Fitting a helical minibinder to a bacterial prolyl isomerase

This site on a bacterial peptidyl-prolyl cis-trans isomerase poses a mixed chemical problem. Aromatic and aliphatic side chains lie among loops rich in acidic residues and exposed backbone, so a binder has to cover a greasy surface while satisfying the polar groups around it. All structures and binding effects described here are computed, not measured.

The target sequence is: MRKAIQAACGVLAVMIGAACAEGEPEVMTTDSGLEYQMLREGDGASPTMNDEVVVHYRGTLTDGSQFDASYDRGEPNTFPVDGVIPGFGEALQLMSVGGHIRVTIPSELAYGEEGAGEVIGPNETLIFEIELLEIIEGG

The starting binder, 66 residues long, is: DKEEKKKIYKKFYKKFQRIFFPLFIKLKKKNANNGSKLKLIQKILFKIHRVLKKIMKKIFMIWLKQ

Modelled complex:
Amino acid sequence: MRKAIQAACGVLAVMIGAACAEGEPEVMTTDSGLEYQMLREGDGASPTMNDEVVVHYRGTLTDGSQFDASYDRGEPNTFPVDGVIPGFGEALQLMSVGGHIRVTIPSELAYGEEGAGEVIGPNETLIFEIELLEIIEGG
Amino acid sequence: DKEEKKKIYKKFYKKFQRIFFPLFIKLKKKNANNGSKLKLIQKILFKIHRVLKKIMKKIFMIWLKQ
């Protein structure tokens, strides 16, 4: 009888812990050092290096300042999966169509020491949200 | 050796990606009134990217065999 009560308390504690985690997806880290949270799982295919994709995205610096967003233009962008920065391309290949990812891209997987233009300085970490809308296969 | 050549190619390919990603973004930052011309320019840029990628891989494969 007491063992069943203790097991029920353990199960309840695990359920409470799981409920607390439901508000924020777990941050995962890939072998390359990419960090990501799958905000919404897709239910379609996943892109490969030889595909083109149609995405909505938002890019910010670590201080929260936005440097780009397709949402602000009112239409998605089309990219070759292998024509984007390495971290963005890795994130795409983790996704399925219909998915939504938040990814933190270290500078080595982004623009490195050189940066990009006036907005992205040297050694900047980039934060992207990406919605995968469509895969255009076999170019 | 082959492993060192692969590391060098990966660094070079990363620079190639860093050049092209801003170009693909800039095409979409243009005015929507240029929709048909934008689609043509986008197709040309995608073809250039594909051709350069193929050339780079051919040169690398030849180099790797040496």

The binder uses two helices. The first sets F21 against target F79, V84, I85 and F88, while the second runs past target E52, P80 and D82. Each candidate is made from the current lead, initially this starting design, and compared with it.

The first candidate is R18→W + F46→Y. Binder R18, in the first helix, hydrogen-bonds to the backbone of target E108 and A110, while F46, in the second, rests on target E52, T78, F79 and P80. Predicted affinity decreases sharply, and no reliable binding arrangement emerges. Tryptophan probably cannot reproduce arginine's hydrogen bonds, though the added hydroxyl at 46 may also contribute.

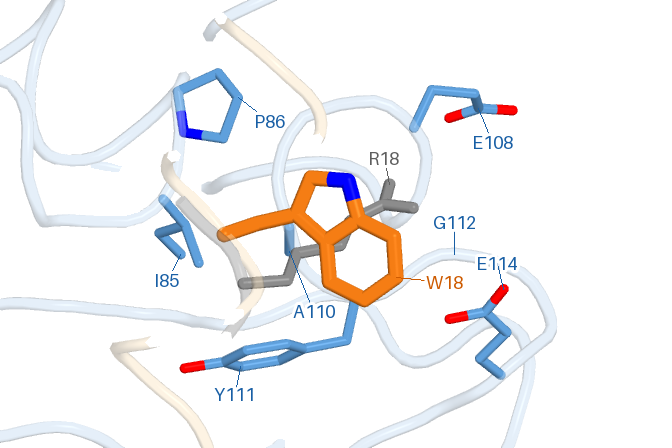
R18→W beside target E108, A110 and Y111, with the old side chain gray, the new one orange and target residues blue. These views use one predicted model apiece and draw its polar contacts as dashes; the text counts only contacts that most of the models share.

Next comes Y13→F + L27→Y, both in the first helix. Y13 hydrogen-bonds to target D82, and L27 has no consistent partner. Predicted affinity increases, making this the current lead. F13 now leans on D82, Y27 stays out of contact, and binder F21 reaches target F128. The helix may seat a little better, but neither substitution can be credited alone.

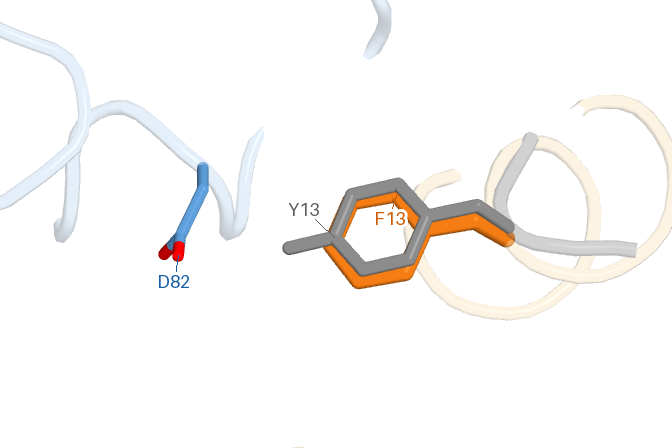
Y13→F next to target D82.

In F24→L + K53→F, the first-helix ring being replaced covers target F79, P80 and G83, and the second-helix lysine forms a salt bridge with target D82. There is a large decrease in predicted affinity, and the binder's placement becomes uncertain. Less nonpolar coverage, a lost charge pair, or both could be responsible.

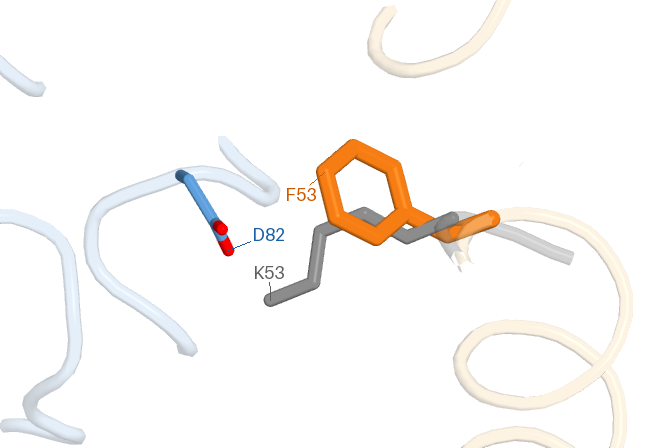
K53→F near target D82, overlaid on the earlier design's pose.

K14→A + K53→Y changes that same lysine along with first-helix K14, which touches target P86 and hydrogen-bonds to the backbone of target E108. Predicted affinity decreases steeply, with no dependable model of the complex. Tyrosine cannot balance the charge of D82, and alanine presumably offers P86 little surface.

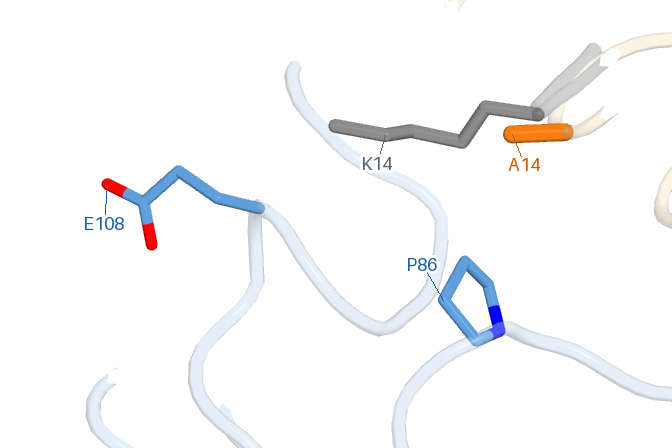
K14→A near target P86 and E108, overlaid on the earlier design's pose.

F20→M + P22→F alters the middle of the first helix, where F20 grazes target G83 and P22 sits against target Y111. Predicted affinity is essentially unchanged, so the current lead stays. F22 reaches target A116 and G117, but other contacts shift, and binder K29 loses its salt bridge to target D68. Gains and losses may cancel.

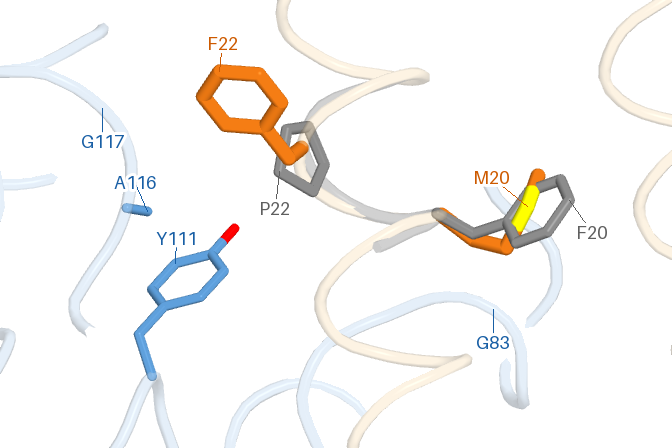
F20→M + P22→F with target G83, Y111, A116 and G117.

F13→L + F46→S replaces two rings, one against target D82 and the other over target E52 and T78 through P80. The result is a marked decrease in predicted affinity. L13 loses steady contact, and S46 makes only a hydrogen bond to E52. That bond seems poor compensation for the packing lost at both positions.

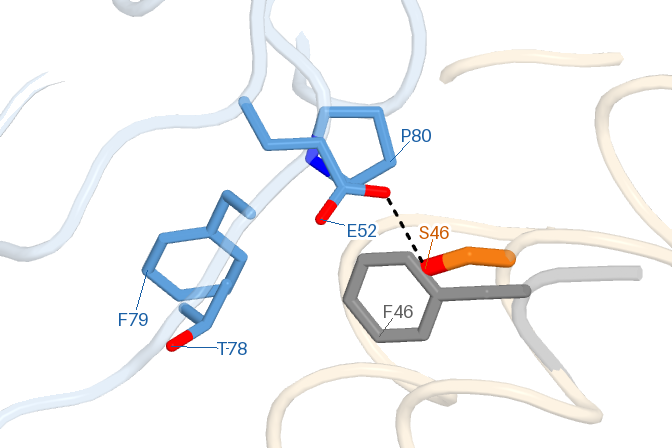
F46→S beside target E52, T78, F79 and P80.

R18→K + F46→I revisits the arginine bonded to the backbone of target E108 and A110, and the ring over target T78 through P80. Predicted affinity decreases greatly. I46 keeps most of the old contacts, apart from target F79. K18 still touches target Y111 but makes neither backbone bond, and binder K14 also lets go of E108. The likelier cause is losing arginine's guanidinium group, which can donate hydrogen bonds across a wider span than lysine's amine.

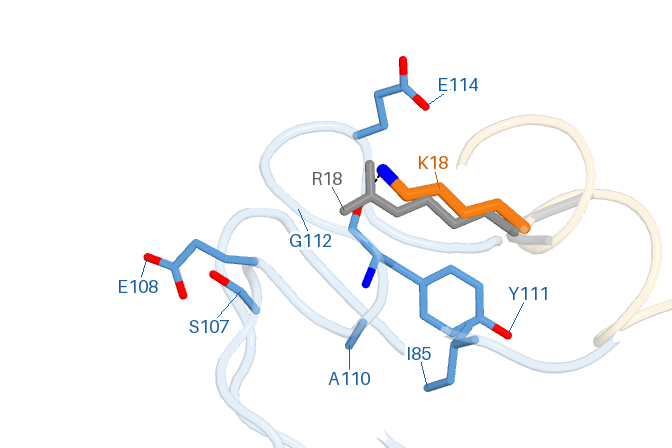
R18→K among target E108, A110, Y111 and their neighbours.

F24→V + K29→W + H49→K involves both helices. F24 covers target F79, P80 and G83, K29 pairs with target D68, and H49 lies against target P80, D82 and G83. Predicted affinity decreases heavily, and the binder has no well-defined position. With several contacts disturbed together, the cause cannot be assigned.

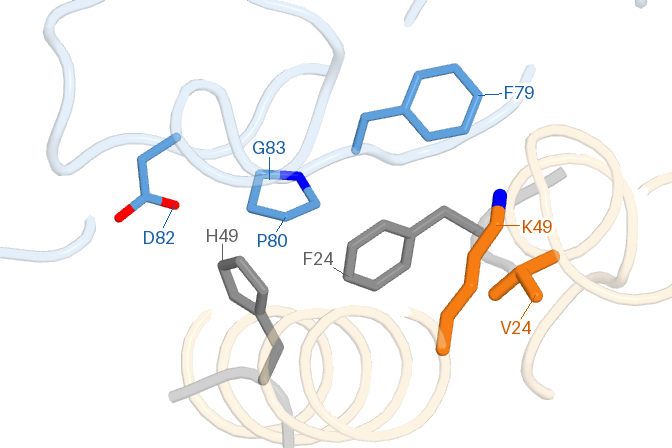
F24→V + H49→K with target F79, P80, D82 and G83.

R50→M + K53→D changes the second-helix residues that form salt bridges with target E52 and D82, respectively. A steep decrease in predicted affinity follows, without a trustworthy bound structure. Neither replacement is positive, and the new aspartate probably repels D82.

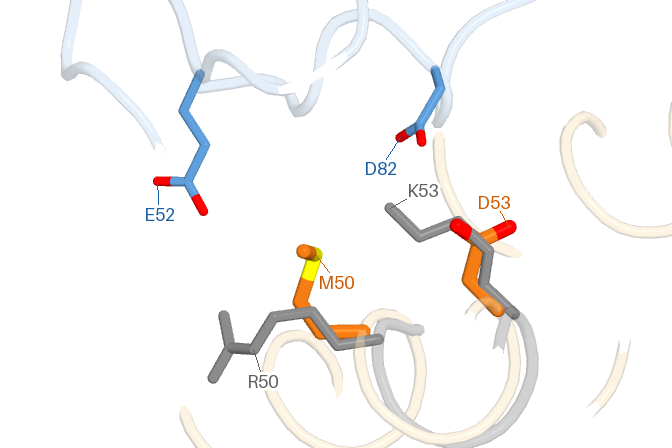
R50→M + K53→D near target E52 and D82, overlaid on the earlier design's pose.

In K14→V + Q42→N, the lysine contacts target P86 and E108, while second-helix Q42 only brushes target T78. Predicted affinity holds about level, and the pair is not kept. V14 gives up the backbone hydrogen bond but still meets P86, and N42 has no lasting contact. This suggests that the hydrogen bond from position 14 is dispensable.

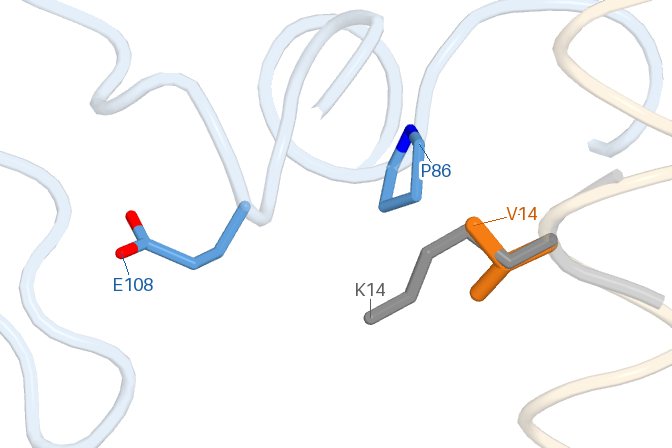
K14→V beside target P86 and E108.

K15→Q + K28→V exchanges two first-helix lysines. K15 pairs with target E114, while K28 pairs with target E75 and also contacts target P76 and N77. Little happens to predicted affinity, and the current lead stands. Both salt bridges disappear, although V28 still touches N77. These charge pairs may be worth little because water competes for them.

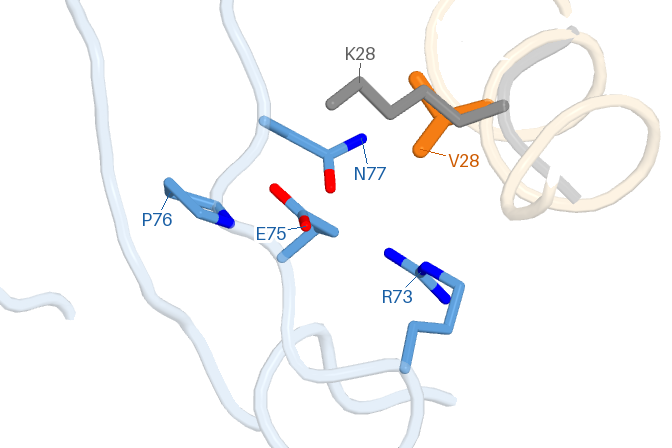
K28→V with target R73, E75, P76 and N77.

P22→F + K28→Q + L38→R changes the proline on target Y111, the lysine paired with target E75, and a second-helix leucine that skims E75. Predicted affinity increases, and all three substitutions pass into the current lead. F22 spreads across target Y111, A116 and G117, and its backbone hydrogen-bonds to Y111. Q28 lies against target R73 and N77, while R38 takes over the E75 salt bridge despite sitting near the positive R73. Binder I25 also gains target Y57 and D68. Since F22 brought no net gain alongside M20 earlier, the benefit may come from the other substitutions or from the combination.

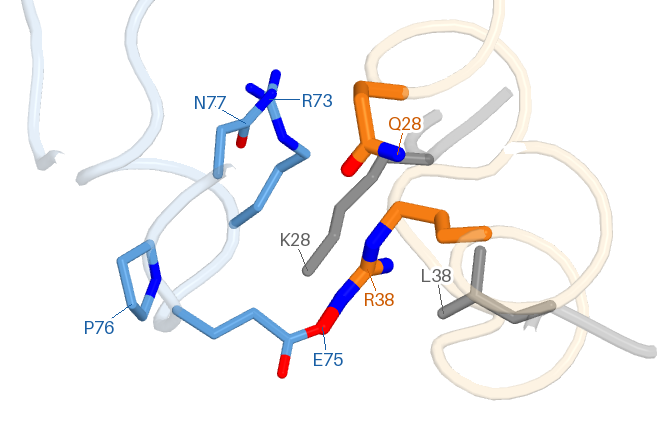
K28→Q + L38→R with target R73, E75, P76 and N77.

F20→M + F46→I replaces one ring that hardly meets target G83 and another that covers target E52, T78, F79 and P80. An increase in predicted affinity makes this the current lead. M20 remains peripheral, and I46 keeps T78 and P80. Some first-helix contacts fade, but new polar links join binder Q28 to target N77, binder K39 to target E75, and binder H49 to the backbone of target D82. A small repositioning may explain the gain, though neither substitution is isolated. The result also points to R18→K as the trouble in the earlier candidate carrying I46.

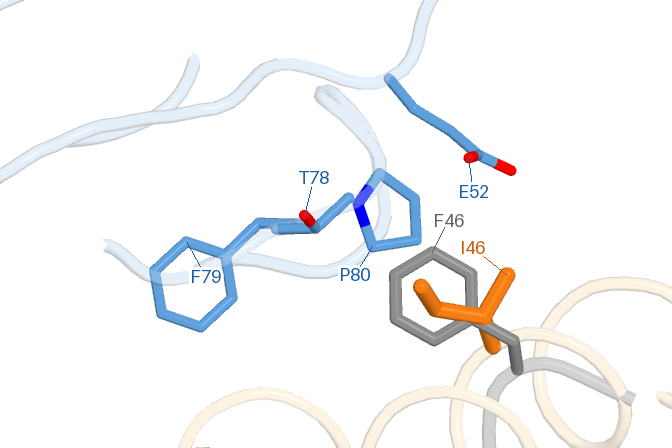
F46→I beside target E52, T78, F79 and P80.

In F21→R + A32→V, the phenylalanine nestles among target F79, V84, I85, F88 and F128, and the alanine, in the binder's connecting loop, touches target R73. Predicted affinity decreases drastically, and no convincing complex is modelled. Burying a charge among nonpolar side chains is the probable cost, although V32 is not tested separately.

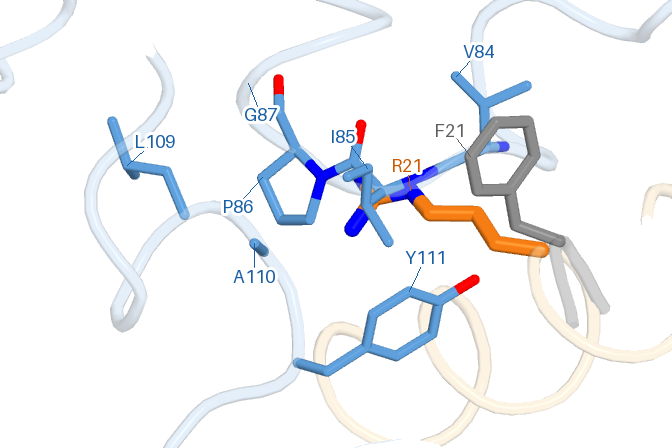
F21→R near target V84, I85, P86 and Y111, overlaid on the earlier design's pose.

K14→R + F21→W + R50→Q changes the lysine at target P86 and E108, the ring in the nonpolar cluster, and the arginine paired with target E52. Predicted affinity decreases by a wide margin. W21 keeps the cluster contacts and hydrogen-bonds to target Y111, but binder F22 loses Y111 and target G117. R14 lacks the bond to E108, and Q50 makes a hydrogen bond in place of a salt bridge. The larger ring may displace its neighbour, with weaker polar contacts possibly adding to the loss.

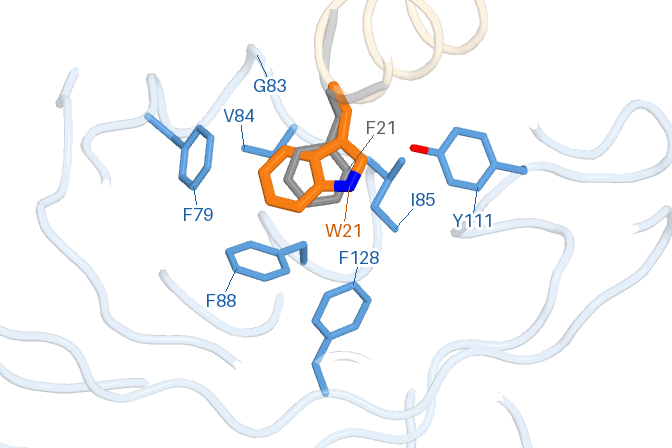
F21→W among target F79, V84, I85, F88, Y111 and F128.

I19→V + K65→N changes one residue in each helix, neither in regular contact with the target. Predicted affinity stays much the same, and the current lead is retained. The replacements also stay clear of the target, which plausibly explains the result.

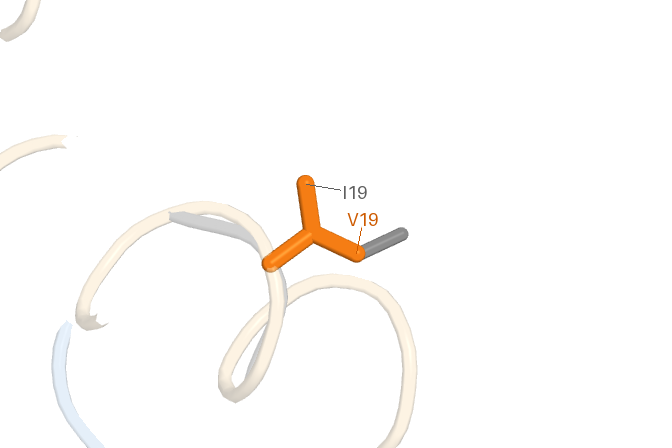
I19→V, with no target residue close enough to be drawn.

The best design overall carries Y13→F + F20→M + P22→F + L27→Y + K28→Q + L38→R + F46→I. Its interface is modelled with confidence, and its predicted affinity is far above that of the start.

Its sequence is: DKEEKKKIYKKFFKKFQRIMFFLFIKYQKKNANNGSKRKLIQKILIKIHRVLKKIMKKIFMIWLKQ

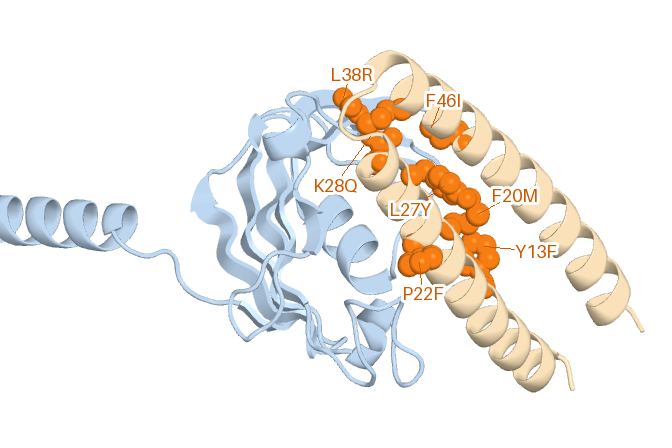
The whole final complex, with the target pale blue, the binder pale orange and side chains that differ from the start as orange spheres.

The predictions favor a nonpolar centre held by selected polar contacts, though every lesson here comes from grouped substitutions. On the first helix, that means phenylalanine at 21 in the target's hydrophobic cluster, F24 over target F79 and P80, and arginine at 18 for the backbone of target E108 and A110. Phenylalanines at binder positions 13 and 22 suit the edges. On the second helix, they favor a hydrophobic residue such as isoleucine at 46, H49 beside target D82, and positive side chains at 38, 50 and 53 facing target E75, E52 and D82.

Binder positions 15, 19, 28 and 65 appear more forgiving. The changes to avoid, as modelled, are charge or extra bulk at 21, a smaller side chain at 24, a small polar one at 46, and the loss of R18 or of the positive charges at 50 and 53.